Mutating a minibinder against ribosomal RNA small subunit methyltransferase D

The starting design was a helical minibinder of 68 residues that lay against helices and neighbouring loops of bacterial ribosomal RNA small subunit methyltransferase D. All structures and binding effects described here were computed, and none was measured.

Target sequence: MKHQDRTLRIIGGNWRGRKITFPEHDGIRPTGDRVRETLFNWLMHDIRGADCLDLFAGSGVLSIEALSRGANHVTLIESNEAASSGISQNLALLDADPNRFDNIKSNAMTWLGQCDTGFDLIFIDPPFASNVLPAVLEHVAVRQIARKFVYLETPVALETRDLPNQWNLYRQKYTGSVHYSLCITS

Starting binder sequence: MNRKELNKKFKKRLKEFDETINKYGKKTPEVRKFFKKMSDVYLGRFDDLTKENQEEYLRLVGKAKSGQ

The predicted pose of the binder on its target:
């Protein structure tokens, strides 16, 4: 049986109260309202004008919230065709300025290996069953892709020793089965 | 370089990476340097790697960073 589309509410910024839809399937675990509210409160002095990367975009809700709150540009990476198409459809429905985003259907590891630029803020929320996180974090660190912040969603709490050298755990909270962390990389 | 050649070379690099981890130990400058060099050459073609090579890469990166 085909899954029904699900909806999420944009919490703040220019699109506050607008809804987006996404296909419900095993590959999408959208960040909940409370988590997004907390994250963007942590970022309230940093999100306006930021260049953001969303390596495992899923529903795109983190990037869409970032755009709503005044991010300069978001690059969204999503390997699943239906999810990537869903992101494009939501951005079109919101009448988002096409100069403020790039929605890229790609494997995050491949894309990251081709990346030669940096971002103020990187969202990293891989599928919890994947083993990609150590490789992603180390590559981001050795290539200095993150100028200031990395945001992580993980099934277990992180400690400073789990992070690349010189990164600091700035904020961390837990809700349900998700730990969410904001790291300072400078 | 075609996919077959890429995967043959990458598999050899993975063996050398594992040997480097065993020789110098986890979280050492030698292991980190090998990781960077290997990633600079191959990561941009991760999709062209076989599943077996992808999984071994991820396993070895975890091995290189785990423990003390």
């Amino acid at each position: 049986m085909k899954h029904q589309d699900r909806t999420l509410r944009i919490i703040g910024g220019n699109w506050r109260g607008r809804k987006i839809t996404f296909p419900e399937h095993d590959g999408i675990r959208p960040t909940g309202d409370r988590v997004r509210e907390t994250l963007f409160n942590w970022l309230m002095h940093d999100i306006r004008g930021a260049d953001c990367l969303d390596l495992f975009a899923g529903s795109g809700v983190l990037s869409i919230e970032a755009l709503s709150r005044g991010a300069n540009h978001v690059t969204l990476i999503e390997s699943n065709e239906a999810a990537s198409s869903g992101i494009s459809q939501n951005l079109a429905l919101l009448d988002a300025d096409p100069n403020r985003f790039d929605n890229i259907k790609s494997n995050a590891m491949t894309w990251l290996g081709q990346c030669d630029t940096g971002f103020d803020l990187i969202f990293i929320d891989p599928p919890f069953a994947s083993n990609v996180l150590p490789a992603v974090l180390e590559h981001v660190a050795v290539r200095q892709i993150a100028r200031k912040f990395v945001y992580l969603e993980t099934p277990v709490a992180l400690e400073t020793r789990d992070l690349p050298n010189q990164w600091n755990l700035y904020r961390q909270k837990y809700t349900g089965s998700v730990h969410y962390s904001l790291c300072i990389t400078s | 370089m075609n996919r077959k050649e890429l995967n043959k070379k990458f598999k050899k690099r993975l063996k050398e990476f594992d040997e480097t981890i065993n020789k110098y130990g986890k979280k050492t400058p030698e292991v980190r340097k090998f990781f960077k060099k290997m990633s600079d050459v191959y990561l941009g073609r991760f999709d062209d790697l076989t599943k077996e090579n992808q999984e071994e890469y991820l396993r070895l990166v975890g091995k290189a960073k785990s423990g003390q």

Residues numbered above 100 belong to the target, and the others named here belong to the binder. From the binder's second helix, F35 rested on E138 and H139, K36 lay against V142, and D40 formed a salt bridge with R143. In the following loop, L43 sat among M109, L112, G113 and H139, and F46 covered M109 and T110, while G44 and D47 made hydrogen bonds. The third helix laid L58 against N131 and V132, V61 against P134 and A135, and K65 against P134 and E138. Each mutant was compared with the baseline, the best design up to that point.

The G44L+K65N mutant was less likely to bind than the starting design, by the model. Leucine touched target G113 but lost the backbone hydrogen bond that G44 had made with Q114. Asparagine stayed against E138, without the lysine's salt bridge or its contact with P134. Either mutation could have been responsible.

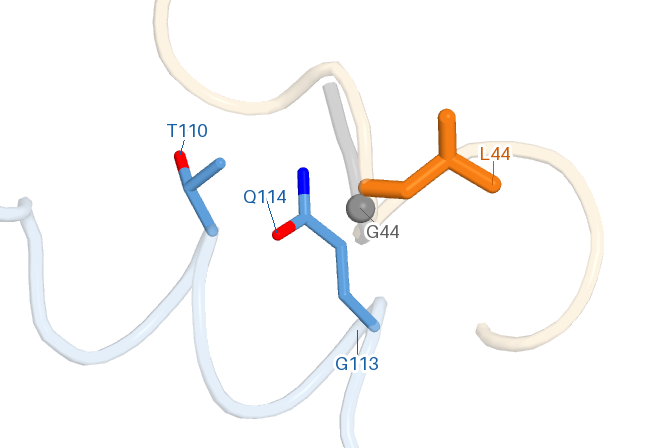
G44L near target T110, G113 and Q114, with the old side chain gray, the new one orange and target residues blue. Each close-up shows one of several predicted models, with close polar atoms joined by dashes; only those that persist from model to model count as bonds in the text.

D47F was predicted to be strongly deleterious. The loop aspartate had hydrogen bonded to target N107 and T110, with a backbone bond to T110 as well. The mutant could not be placed reliably on the target, plausibly because a phenyl ring cannot accept hydrogen bonds as a carboxylate does.

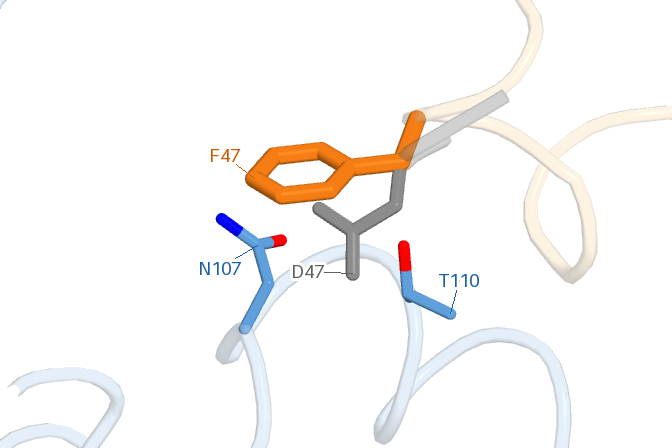
D47F beside target N107 and T110.

L43F made binding less likely, by the model. Phenylalanine met the same target residues as leucine, M109, L112, G113 and H139, so the contacts alone did not explain the result. The larger, flatter ring may have fitted this patch less comfortably.

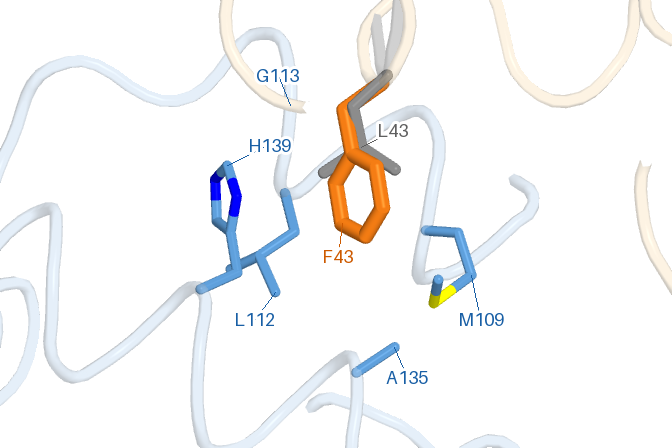
L43F among target M109, L112, G113, A135 and H139.

G44S was predicted to be neutral and was not retained. Serine kept the backbone hydrogen bond to target Q114 and added contact with G113, suggesting that this loop position had room for a small side chain.

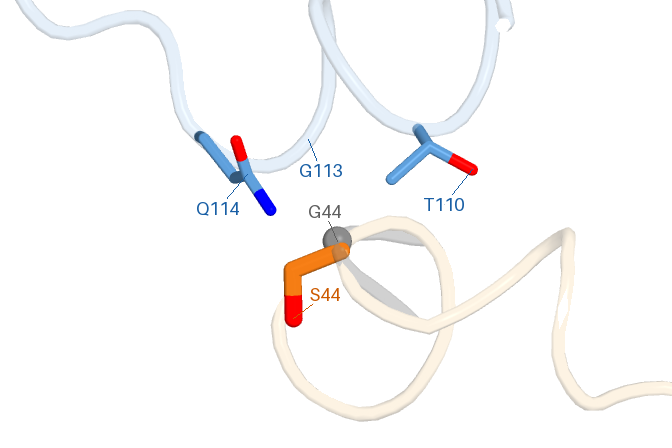
G44S near target T110, G113 and Q114.

With F46M+Y57A, the model found binding far less likely. F46 had rested on target M109 and T110, whereas Y57, in the third helix, had only grazed M109 and A135. No dependable pose emerged. Loss of the F46 ring was a reasonable suspect, but the mutations were not separated.

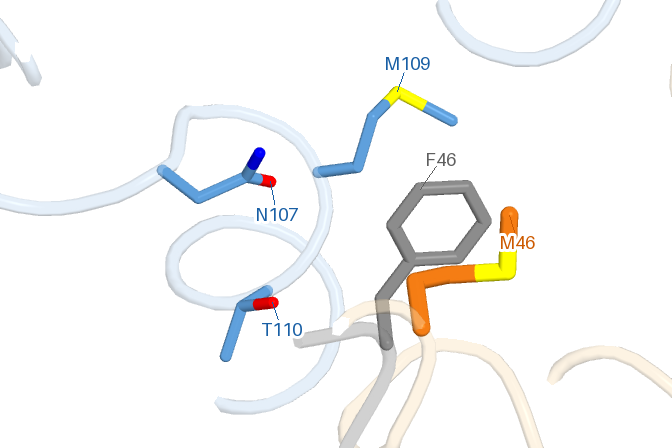
F46M beside target N107, M109 and T110.

G44L+F46M was predicted to be strongly deleterious. It replaced the glycine bonded to target Q114 and the ring lying on M109 and T110, leaving the binder's placement uncertain. Both mutants containing F46M thus fared badly, hinting that flexible methionine was a poor substitute for phenylalanine, although each carried another mutation.

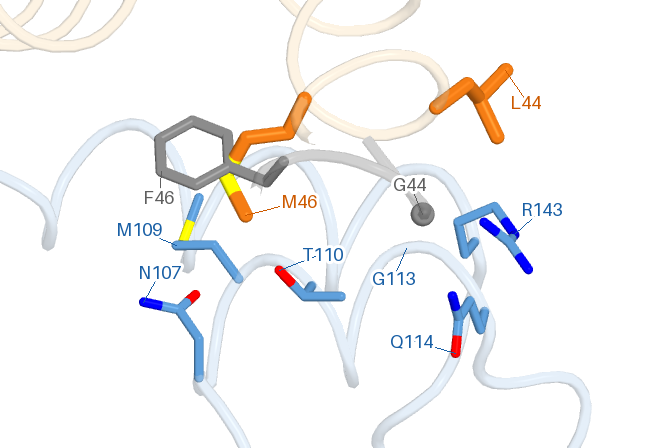
F46M and G44L with target M109, T110, G113 and Q114.

The D40W mutant was less likely to bind, by the model. Tryptophan lay against target R143 but had no charge to pair with it, and binder K65 also lost contact with P134. Packing against this arginine apparently did not repay the lost salt bridge.

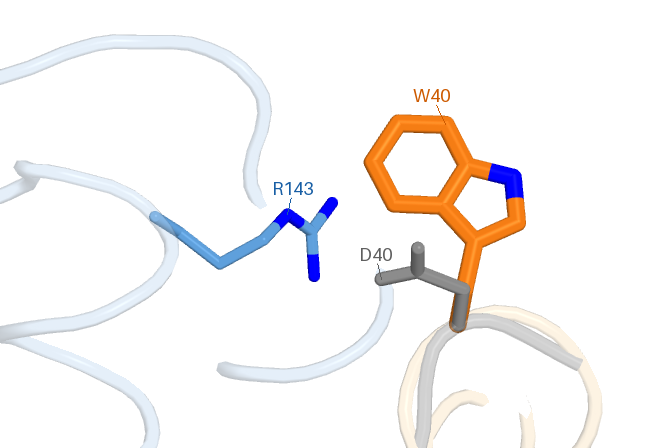
D40W beside target R143.

For F35E+D40N, the prediction was strongly deleterious. Glutamate gave up the ring's contact with target H139 and put a negative charge close to E138, while asparagine reduced the R143 salt bridge to a hydrogen bond. Repulsion, lost packing and lost charge pairing may all have contributed.

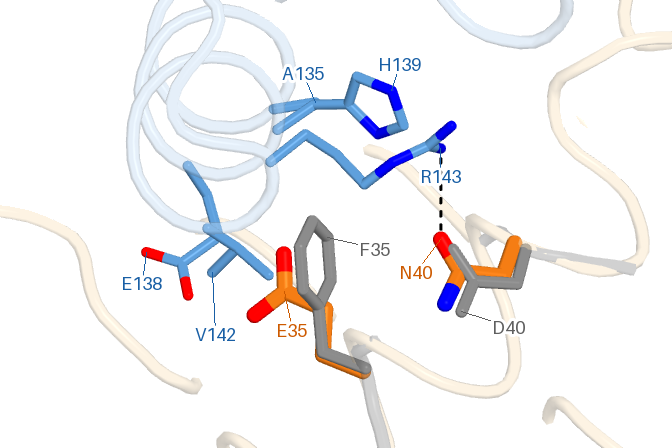
F35E and D40N facing target E138, H139, V142 and R143.

K27S+D47P left the design far less likely to bind, by the model. K27, in an earlier loop, had only brushed target R161, whereas D47 had bonded to N107 and T110. The mutant had no trustworthy pose. Proline lacks both a carboxylate and a backbone NH, so it probably disrupted those bonds, though K27S could not be excluded as a cause.

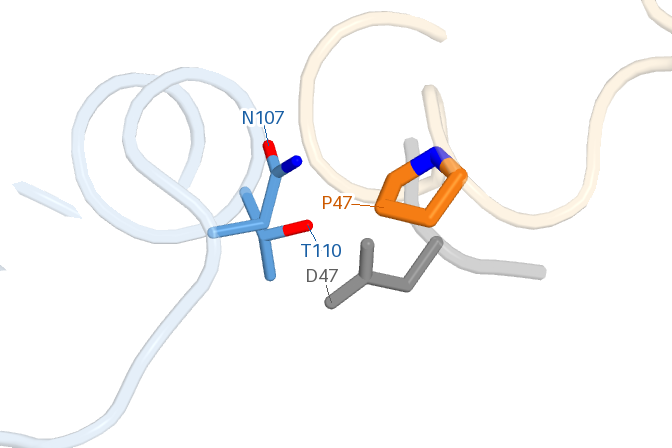
D47P beside target N107 and T110.

D40Y+L43F was predicted to be strongly deleterious, more so than L43F alone. Tyrosine touched and hydrogen bonded to target R143 in place of the salt bridge, and F43 reached A135 rather than L112. Target H139 lost contact with binder F35 but gained a hydrogen bond with S39. The result again suggested a preference for negative charge at position 40.

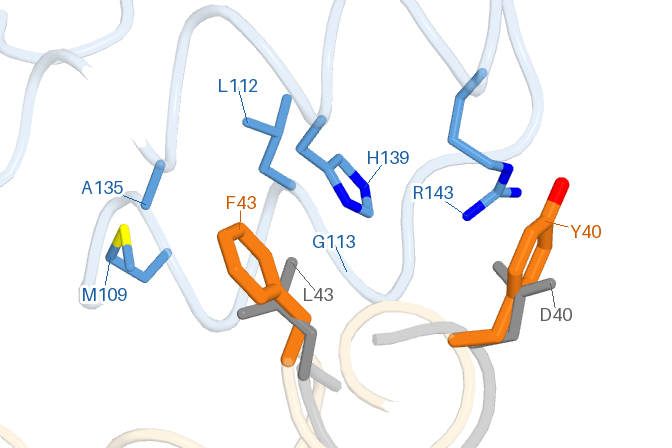
L43F and D40Y with target M109, L112, A135, H139 and R143.

Y57F was predicted to be beneficial, and this mutant became the baseline. Either ring only skimmed target M109 and A135, so the local contacts offered little explanation. Removing the hydroxyl may have suited these nonpolar neighbours, and the hydrogen bond gained between binder S39 and target H139 may have helped.

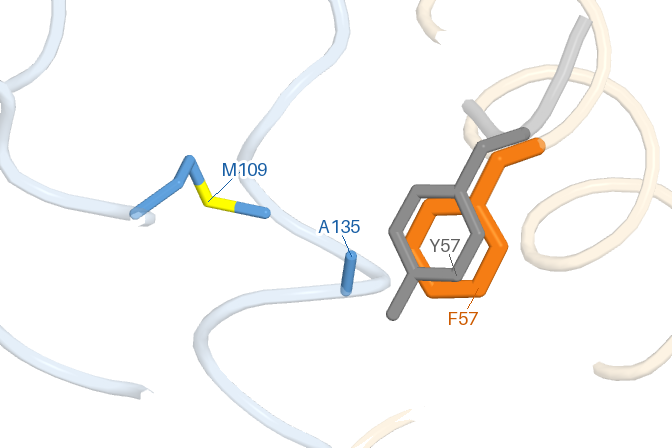
Y57F near target M109 and A135.

Adding G62A left binding about as likely as before, by the model, and the baseline stood. Glycine and alanine alike made only glancing contact with target P134 from the third helix, so the extra methyl seemed to have little to do.

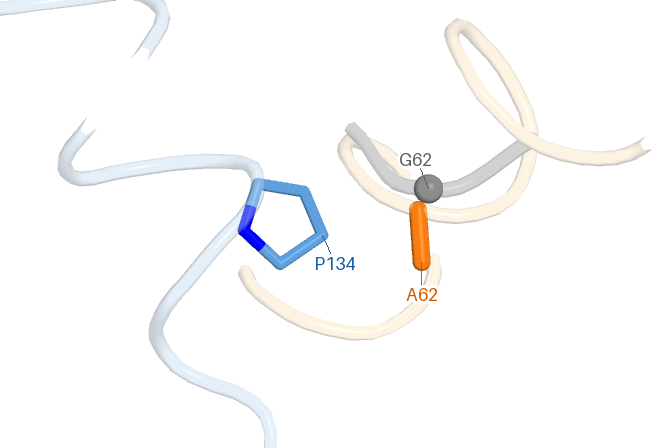
G62A near target P134.

The V61S+S66H mutant was more likely to bind, by the model, and both mutations were carried forward with Y57F. Serine kept the valine's contacts with target P134 and A135, and histidine brushed D162 where S66 had had no stable partner. Elsewhere, F57 settled onto A135, and K27 gained hydrogen bonds to N165 and the backbone of L163. A smaller residue at 61 may have let the binder sit closer, but neither mutation was tested alone.

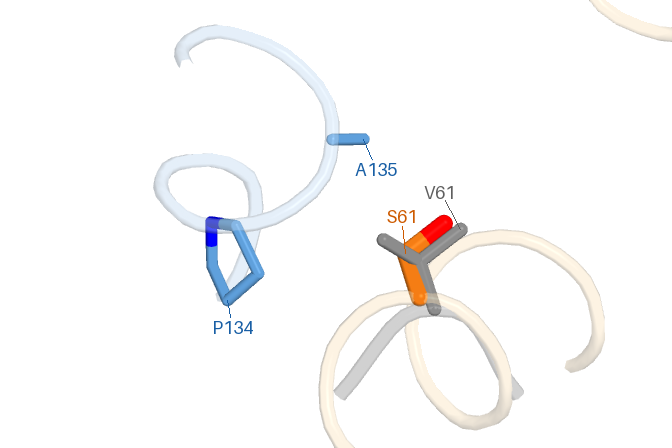
V61S against target P134 and A135.

F46H+D47H was predicted to be strongly deleterious. The original pair had supplied packing on target M109 and T110 and hydrogen bonds to N107 and T110, and without it the model found no convincing pose. Histidine is more polar than phenylalanine and bulkier than aspartate, so it may have served neither role.

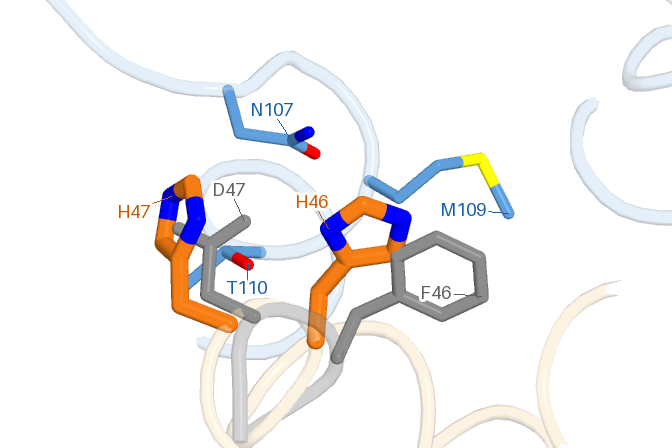
D47H and F46H laid onto the earlier design's pose, beside target N107, M109 and T110.

H66K lowered the likelihood of binding, by the model. Histidine's light touch on target D162 disappeared, and lysine found no lasting partner. Placing a positive charge near an aspartate had not been enough to produce a salt bridge, perhaps because this end of the binder was mobile.

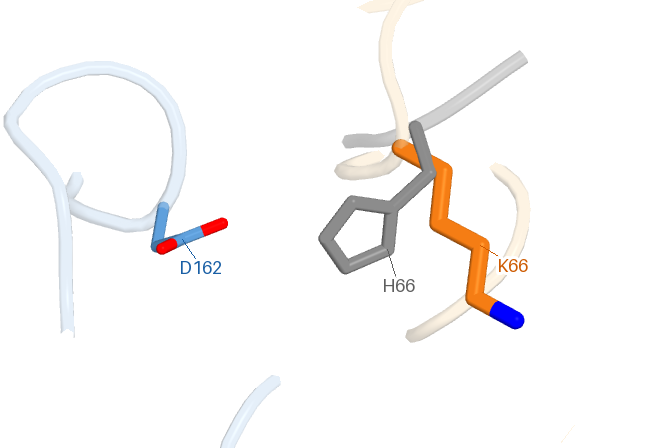
H66K near target D162.

The prediction for K27I+F35L was strongly deleterious. In the baseline, K27 hydrogen bonded to target N165 and the backbones of R161 and L163, while F35 lay across A135, E138, H139 and V142. Neither replacement held a steady contact. Binder R32 also lost its salt bridge with E138 and its contact with V142, although L43 gained contact with L112. Isoleucine's side chain cannot hydrogen bond and leucine covers less surface than phenylalanine, so both may have loosened this side of the interface.

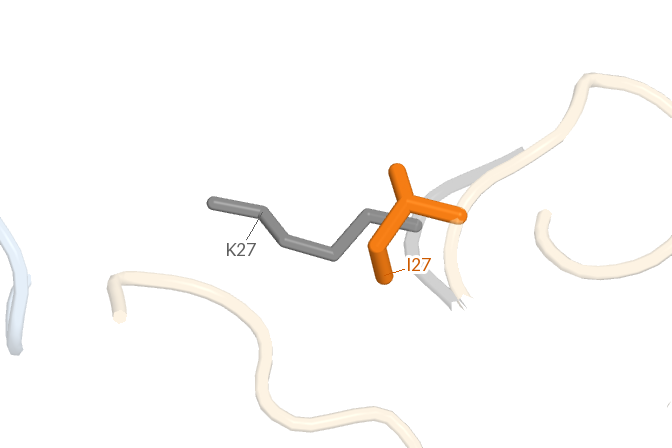
K27I with the old binder laid onto the new pose and no target residue close enough to be drawn.

K65F+H66A was predicted to be beneficial and gave the new baseline. K65, which by then touched only target P134, gave way to a ring resting on E138, and position 66 grazed P134 instead of D162. Meanwhile K27 lost a hydrogen bond to N165, and R32 and F35 left V142. Packing along the glutamate's carbon chain may have outweighed these losses, but the alanine could also have contributed.

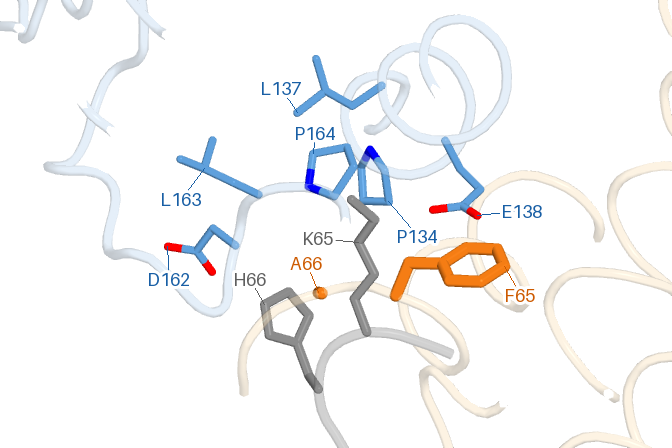
K65F and H66A with target P134, L137, E138 and D162.

The S39H+S61M mutant was far less likely to bind, by the model. Histidine kept the hydrogen bond to target H139 and pressed against H139, V142 and R143, while methionine touched A135 and E138 instead of P134 and A135. The salt bridge from D40 to R143 broke, L43 left M109, and F35 shifted from A135 to V142. The larger side chains appeared to make their contacts by displacing more useful ones.

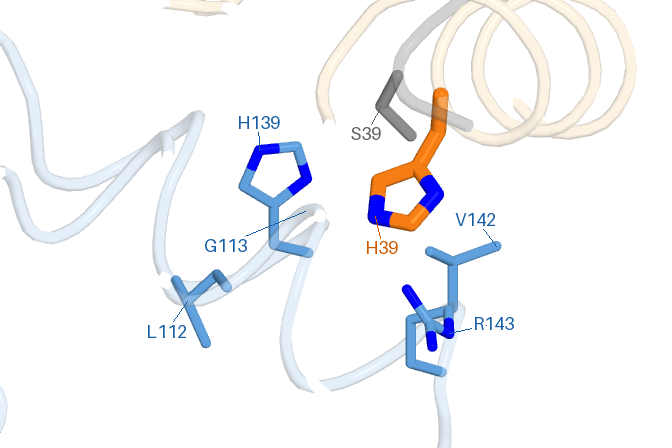
S39H near target H139, V142 and R143.

The best design overall carried Y57F+V61S+K65F+S66A relative to the start. By the model it was far more likely to bind than the starting design, and its interface was predicted with confidence.

Final binder sequence: MNRKELNKKFKKRLKEFDETINKYGKKTPEVRKFFKKMSDVYLGRFDDLTKENQEEFLRLSGKAFAGQ

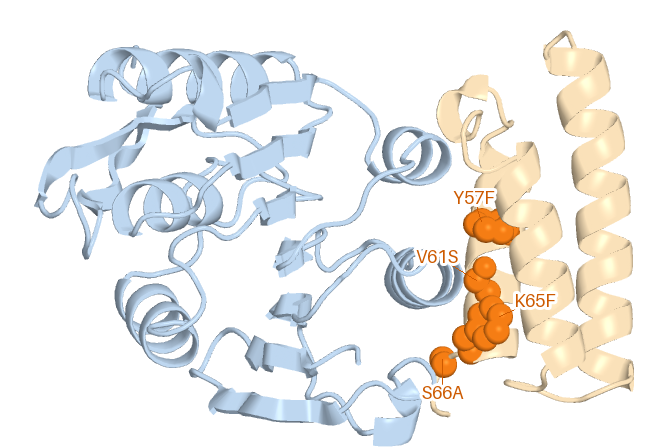
The final complex, with the target pale blue, the binder pale orange and side chains that differ from the start as orange spheres.

The predictions favored a binder loop with leucine at 43 against target M109, G113 and H139, phenylalanine at 46 over M109 and T110, and aspartate at 47 bonded to N107 and T110. Glycine or serine at 44 preserved the backbone bond to Q114. On the second helix they favored phenylalanine at 35, a small hydrogen bonding residue at 39 facing H139, and complementary charges, with D40 opposite R143 and R32 opposite E138. Nearby, K27 reached the target backbone at R161.

Toward the binder's end, the predictions favored phenylalanine at 57 and small residues at 61 and 66 alongside phenylalanine at 65. The evidence for 27, 35, 39, 46, 61 and 65, and for alanine at 66, came only from paired mutations. The changes to avoid, by the model, were replacing D40 or D47, exchanging the phenyl rings at 35 or 46, putting negative charge beside target E138, and adding much bulk at 39, 43, 44 or 61.